The binder covers a surface of the target, a bacterial cytoplasmic protein, where an exposed strand runs between helices and loops. This surface offers backbone hydrogen bonds and a hydrophobic patch bordered by charged and polar side chains.

Target sequence: MGSMITKEDTDEWRQARKRARKNNYPSLATANSVAADRPAWGTGPRPIGARVINLKERNLDMLKNDLILRNPLRLMGHENEAIVPEGGFGAVLARAGVGKTALIVQVALDTMLQHRNVLHVSLDDPVEKVNLWYQEVLNSLAHQYHVRQIKDLWESIQMNRFIMTFKVEGFSVPKLEERVKDLTEQQIFNPHMVIIDGLPFDERLRGPLEGLKAFSENHRLRLWFTVTTHRHEEPAADGLPVQLSAVADLFDAAIQLQPEGNKIHIRSLKGGPAESRDQLLDPATMLIKDPQ

The starting design, an 84-residue minibinder: GKEFKKRVYKDGEVVAVVTISKQKQVSPTTVVVEILVETSEGEAWPWSRRLKIPGPEDADEVIEEELREAKRRVTFVFGNELGD

This is the structural model for those sequences.
Amino acid sequence: MGSMITKEDTDEWRQARKRARKNNYPSLATANSVAADRPAWGTGPRPIGARVINLKERNLDMLKNDLILRNPLRLMGHENEAIVPEGGFGAVLARAGVGKTALIVQVALDTMLQHRNVLHVSLDDPVEKVNLWYQEVLNSLAHQYHVRQIKDLWESIQMNRFIMTFKVEGFSVPKLEERVKDLTEQQIFNPHMVIIDGLPFDERLRGPLEGLKAFSENHRLRLWFTVTTHRHEEPAADGLPVQLSAVADLFDAAIQLQPEGNKIHIRSLKGGPAESRDQLLDPATMLIKDPQ
Amino acid sequence: GKEFKKRVYKDGEVVAVVTISKQKQVSPTTVVVEILVETSEGEAWPWSRRLKIPGPEDADEVIEEELREAKRRVTFVFGNELGD
Repeated sequence: MGSMITKEDTDEWRQARKRARKNNYPSLATANSVAADRPAWGTGPRPIGARVINLKERNLDMLKNDLILRNPLRLMGHENEAIVPEGGFGAVLARAGVGKTALIVQVALDTMLQHRNVLHVSLDDPVEKVNLWYQEVLNSLAHQYHVRQIKDLWESIQMNRFIMTFKVEGFSVPKLEERVKDLTEQQIFNPHMVIIDGLPFDERLRGPLEGLKAFSENHRLRLWFTVTTHRHEEPAADGLPVQLSAVADLFDAAIQLQPEGNKIHIRSLKGGPAESRDQLLDPATMLIKDPQ
Repeated sequence: GKEFKKRVYKDGEVVAVVTISKQKQVSPTTVVVEILVETSEGEAWPWSRRLKIPGPEDADEVIEEELREAKRRVTFVFGNELGD
């Protein structure tokens, strides 16, 4: 499966995107939101106990809270806890085109709904495609949960996302650490979570990831990685994909998307609850759903 | 939409371009902008800010001031020539 399961669904989304660009429809992914106050650059989520909230803001806060509580991502972690602890690493593993980016964007959106800052680093996709992923996943959430205030919702959380793209040959883990420090020190953006989409996992990555783990702990970050696997590769002796096995001790969570027939299973390889449910990724919506 | 741009310099060479554009007029006193940094090494950094404005006719002036501040901060990251 590419990111989209049916040819008809894919064609319809492609045409809707072309129509939106042609007609200058507001893109949810490109709409910007600035708080009514004059916040300092790089400020994080709004603190608890903020000033009196008007009725519209209260309704949006209730909607955000409802979406968080109804989010199937909670089934992947312990009750009342994030899937990945502060300072920790999580991985989403799959073959190319199965839905790794869609799942990790759902993690990002859930974090943004909680008013926490996400730095989305992309090595594979340019800015436009990253924005499209957020737009498509958010639109799917709106349809699934009957959200009528989707534009207001996006407007209220879009400032909690910062996209950073690199050419693959120009990227290194030390450069990422430098960029996070640059953003924080210049008060451009203060991340709570970093997504690294498209980093090749090979044998040379151990040393850099050890450094990044210490950096993450010191800066109180949660990091999520996509890890591309290959169909013809045998698992390592520990039962994990070879791409992750050599560095698995650094990871607190590992989730594999595994196509089987017409279903895409979401399986916890590491860090899930002791009693887990089978979960599926819906290829039409790209959202997590309960298995039948 | 209308864009405004500024260049970031290091030792006379352009090392980044900062672009700002209005994405949405939310109300007579509020606009949403997108800021994009593109570096000579191929990095791209888009992000969003919500700006308070006195009225719709003042949006461009406030947006250009926001661009100046963005350029200043990005200059501390990549450049060494502060200006305007």

All structures and outcomes here are computed predictions, untested by experiment. Initially, the binder's fourth strand pairs with target Ile163 and Thr165, while its helix lies against target Trp41 and the stretch from Arg179 to Ile188. Each swap alters the running best, which begins as the starting design.

## Design 1: W45L

The model says W45L greatly weakens the interface. Binder Trp45, on the fourth strand, rests against target Phe162, Met164, Arg179 and Leu183. With leucine, no reliable binding arrangement emerges, probably because the smaller side chain cannot span this largely hydrophobic patch.

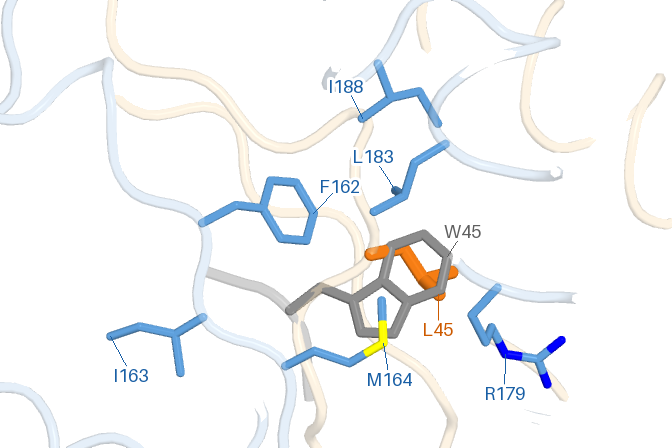
W45L is overlaid on the earlier pose, with the old side chain gray, the new one orange and target residues, including Phe162, Met164 and Leu183, blue. Throughout, dashed lines are the polar contacts of just the one model drawn; the text counts only contacts that most of the models share.

## Design 2: E43D

With E43D, predicted binding drops sharply. Binder Glu43, also on the fourth strand, lies against target Phe166 and forms a salt bridge with Arg179. Aspartate keeps the charge, yet the binder cannot be placed with confidence, suggesting that reach matters.

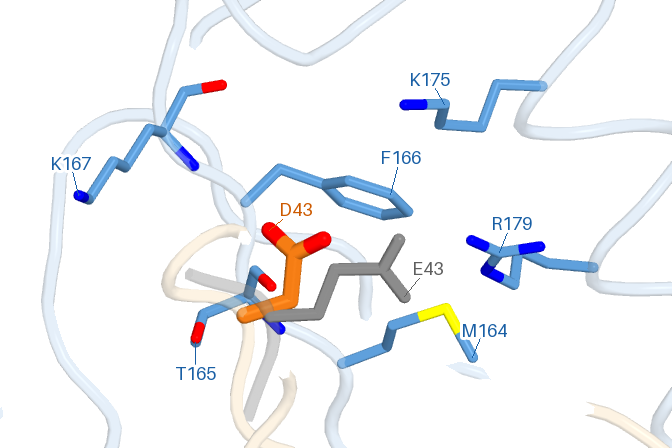
E43D is overlaid on the earlier pose near target Phe166, Lys175 and Arg179.

## Design 3: E43K

Once E43K is in place, the binder is expected to bind far more loosely. Lysine puts a positive charge where glutamate paired with target Arg179, and no dependable pose results. Repulsion plausibly compounds the loss of the salt bridge. The starting design remains the running best.

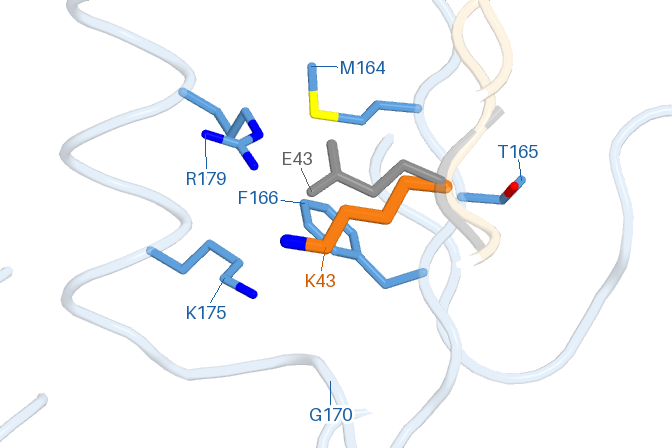
E43K is overlaid on the earlier pose beside target Phe166, Lys175 and Arg179.

## Design 4: I35L

The model says I35L strengthens the interface, making this the running best. Binder Ile35, on the third strand, only grazes target Trp41, and leucine has no lasting target contact. The pose shifts, perhaps through repacking within the binder, but direct contacts do not explain the gain.

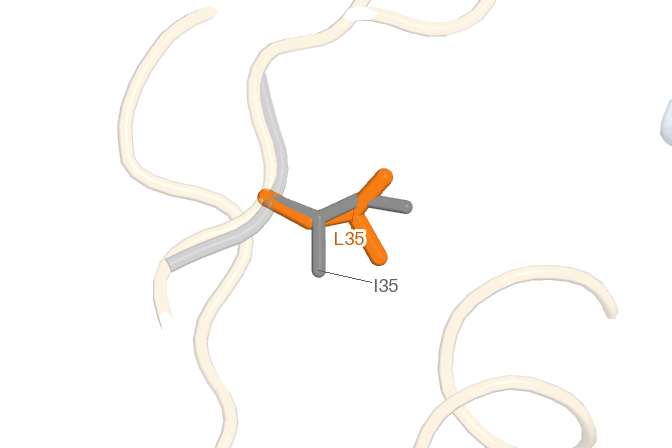
I35L is shown with the old binder on the new pose and no target residue close enough to draw.

## Design 5: R49E

For R49E, computed binding falls steeply. In the running best, binder Arg49, on the fourth strand, brushes target Tyr25 and Met159. Glutamate instead meets target Trp41 in a different pose. The charge reversal may favor a poorer arrangement, since the faint contacts lost hardly explain the drop.

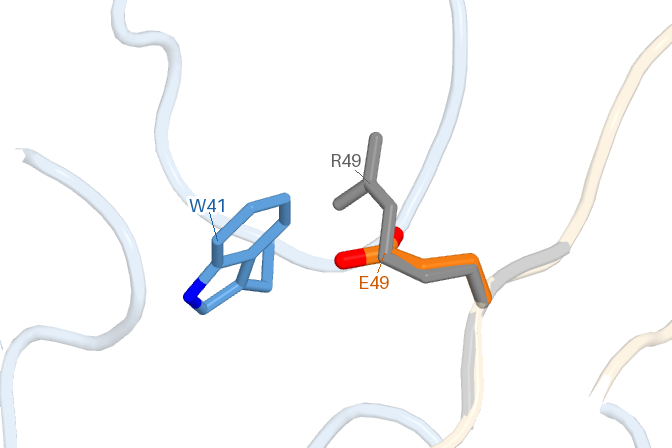
R49E appears beside target Trp41, with the old binder on the new pose.

## Design 6: R73K

With R73K in place, the binder is predicted to bind about as before. Arg73, on the binder's helix, hydrogen-bonds to the backbone of target Gln186 and Gln187 and leans on Ile188. In a shifted pose, lysine keeps the Gln187 bond and touches Gln186 and Ile188, apparently filling the same role. The running best keeps arginine.

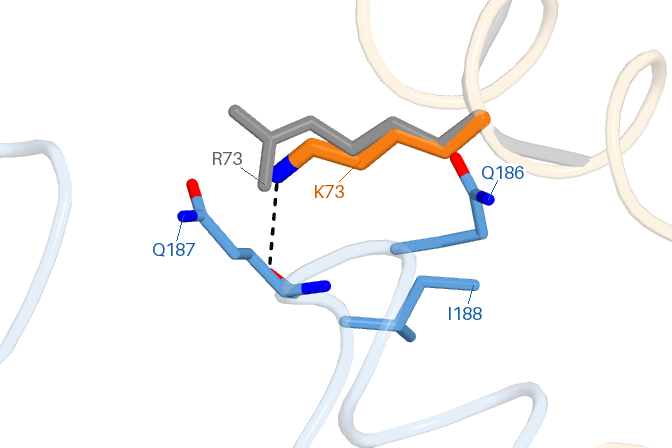
R73K appears near target Gln186, Gln187 and Ile188, with the old binder on the new pose.

## Design 7: E69L

The model says E69L severely weakens the interface. Glu69, on the binder's helix, has no persistent target contact in the running best, while leucine skims target Arg38 in a different pose. These contacts leave the loss unexplained, and Glu69 stays.

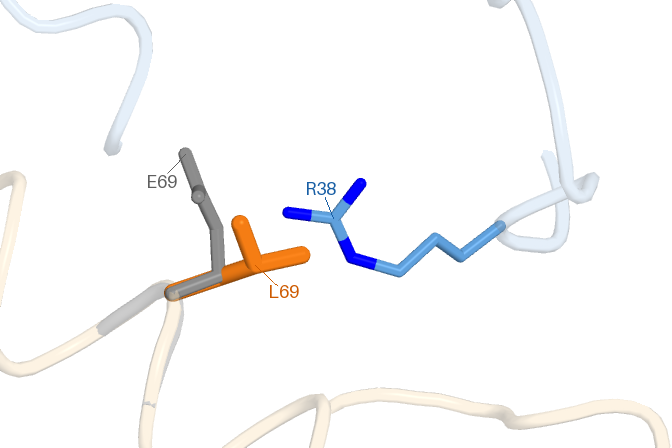
E69L appears beside target Arg38, with the old binder on the new pose.

## Design 8: A44S

With A44S, predicted binding goes down. Binder Ala44, on the fourth strand, hydrogen-bonds through its backbone to target Thr165. Serine preserves this bonding, although the pose shifts. Its hydroxyl may be poorly accommodated, but the contacts show no clear cause.

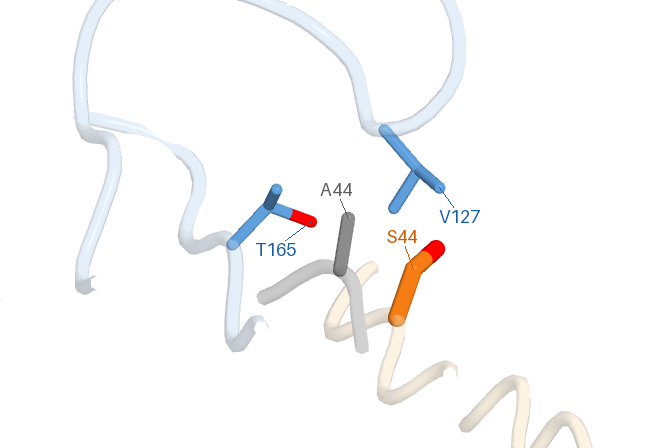
A44S is shown with target Val127 and Thr165.

## Design 9: W47F

Once it carries W47F, the binder is expected to hold the target much more loosely. Binder Trp47, on the fourth strand, nestles against target Phe162 and Ile188. Phenylalanine yields no trustworthy pose, suggesting that its smaller ring covers too little of this hydrophobic surface.

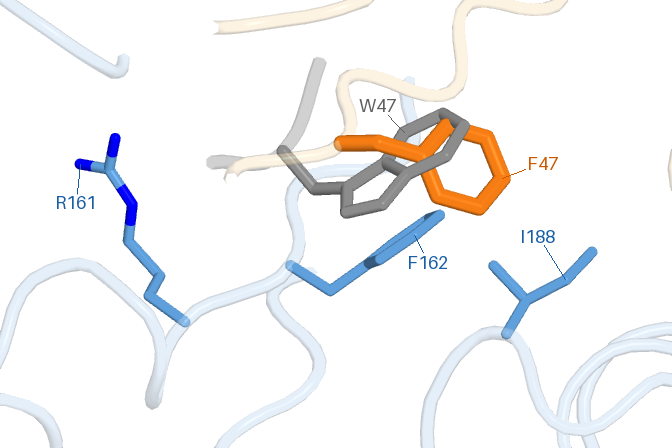
W47F is overlaid on the earlier pose near target Arg161, Phe162 and Ile188.

## Design 10: V77I

The model says V77I strengthens the interface, and it joins I35L in the running best. Val77, on the binder's helix, contacts target Asp182. As the pose shifts, isoleucine keeps that contact and also reaches target Gln186. Its extra carbon probably improves the fit against the target's helix.

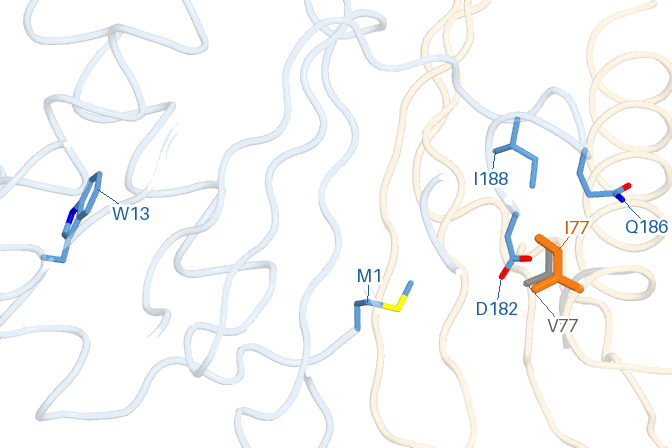
V77I is shown with target residues including Asp182, Gln186 and Ile188.

## Design 11: R50W

For R50W, computed binding declines. Binder Arg50, on the fourth strand, hydrogen-bonds to the backbone of target Glu155 and lies along Met159. Tryptophan touches the same residues in a shifted pose but loses the hydrogen bond, which added bulk apparently cannot replace.

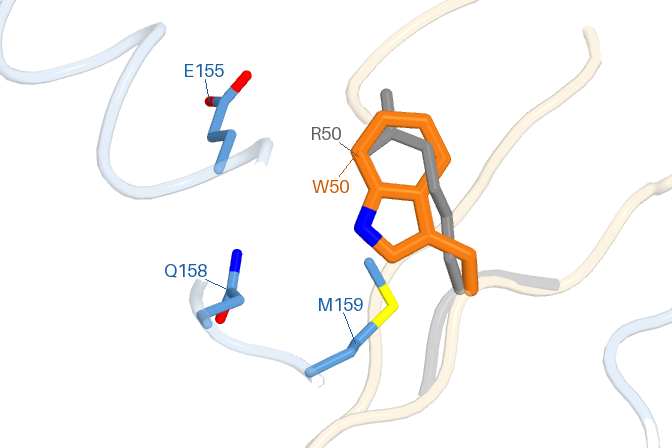
R50W appears near target Glu155, Gln158 and Met159, with the old binder on the new pose.

## Design 12: W45Y

With W45Y in place, the binder is predicted to bind far more loosely. Where binder Trp45 covers target Phe162, Met164, Arg179 and Leu183, tyrosine gives no reliable complex. Taken with W45L, this suggests that the patch needs tryptophan's broad ring system, beyond mere hydrophobicity or aromaticity.

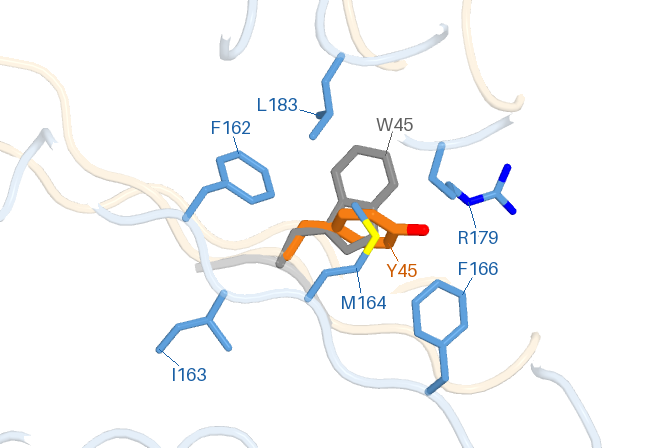
W45Y is overlaid on the earlier pose near target Phe162, Met164, Arg179 and Leu183.

## Design 13: V32A

The model says V32A greatly weakens the interface. Binder Val32, on the third strand, makes only glancing contact with target Gln158, which alanine loses as the pose shifts. That seems too little to explain the result, so valine may chiefly support the binder's own sheet.

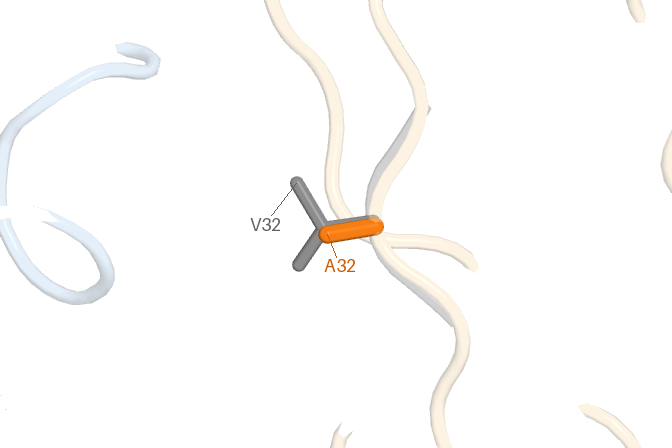
V32A is shown with the old binder on the new pose and no target residue near enough to draw.

## Design 14: R73Q

With R73Q, predicted binding goes down. Binder Arg73 now touches target Gln186 and Ile188 and hydrogen-bonds to the Gln187 backbone. In a shifted pose, glutamine keeps the Ile188 contact but bonds to the Gln186 backbone instead. Since lysine is tolerated, positive charge or the bond to Gln187 probably matters.

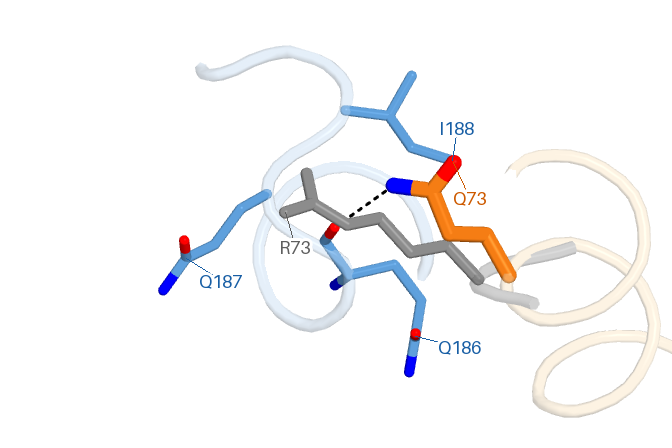
R73Q is shown with target Gln186, Gln187 and Ile188.

## Design 15: I77R

Once I77R is introduced, the binder is expected to bind much more loosely. Binder Ile77 sits against target Asp182 and Gln186. Arginine could in principle pair with that aspartate, yet no credible pose emerges. The site seems to prefer compact hydrophobic side chains, and Ile77 stays.

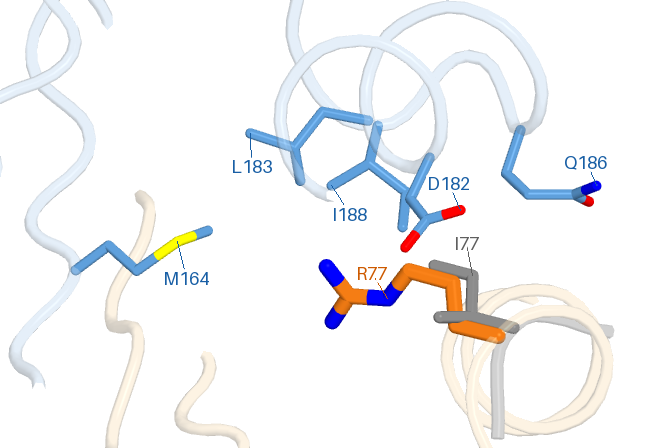
I77R is overlaid on the earlier pose near target Asp182, Leu183 and Gln186.

## Design 16: P46H

The model says P46H strengthens the interface, making this the running best. Like proline, histidine on the binder's fourth strand touches target Val127 and pairs backbone to backbone with Ile163. As the pose shifts, binder Gln23 gains a hydrogen bond to target Gln158, and binder Lys24 meets target Glu155. Binder Ala44 loses part of its bonding to target Thr165, and binder Trp45 leaves target Arg179. The benefit may come from this overall reseating, as histidine suits a strand better than proline does.

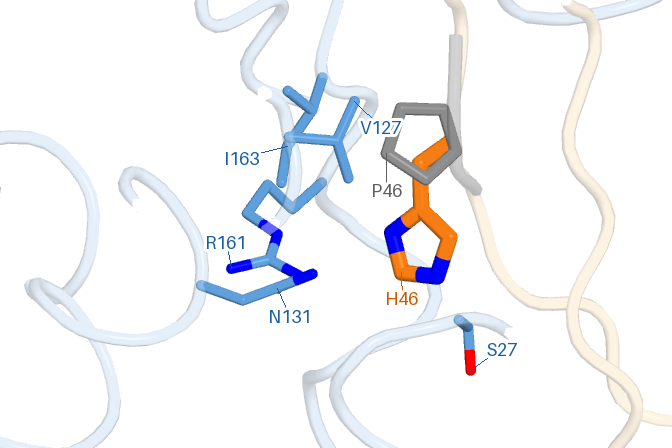
P46H appears near target Val127, Asn131 and Ile163, with the old binder on the new pose.

## What the target favors

The best design overall combines I35L, V77I and P46H. Its interface is confidently modelled, and it is predicted to bind far better than the starting design.

Final sequence: GKEFKKRVYKDGEVVAVVTISKQKQVSPTTVVVELLVETSEGEAWHWSRRLKIPGPEDADEVIEEELREAKRRVTFIFGNELGD

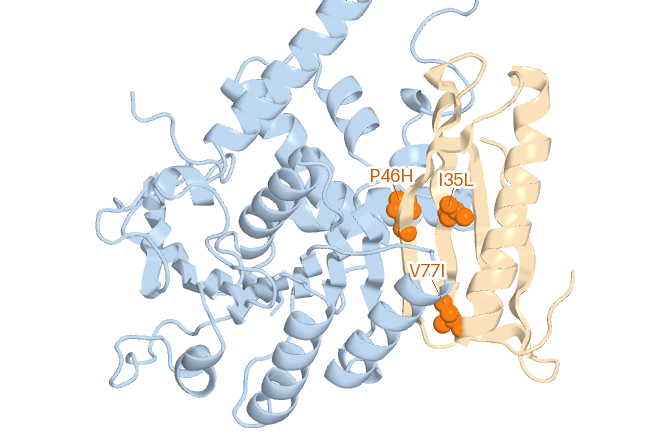
The final complex shows the target in pale blue and the binder in pale orange, with the I35L, V77I and P46H side chains as orange spheres.

The predictions favor a binder strand whose backbone at positions 44 and 46 pairs with target Thr165 and Ile163, with alanine preferred to serine at 44 and histidine to proline at 46. Tryptophans at 45 and 47 cover the hydrophobic patch around target Phe162. At its edges, binder Glu43 supplies the charge and reach for target Arg179, and binder Arg50 bonds to the backbone of target Glu155.

On the binder's helix, the predictions favor arginine or lysine at 73, facing the backbone of target Gln187, and isoleucine at 77, against target Asp182 and Gln186. They disfavor shrinking either interface tryptophan, shortening Glu43 or reversing its charge, and placing tryptophan at 50, glutamine at 73 or arginine at 77. Binder Val32, Leu35, Arg49 and Glu69 also outperform the alternatives tried, so scant contact with the target does not make a position free to change.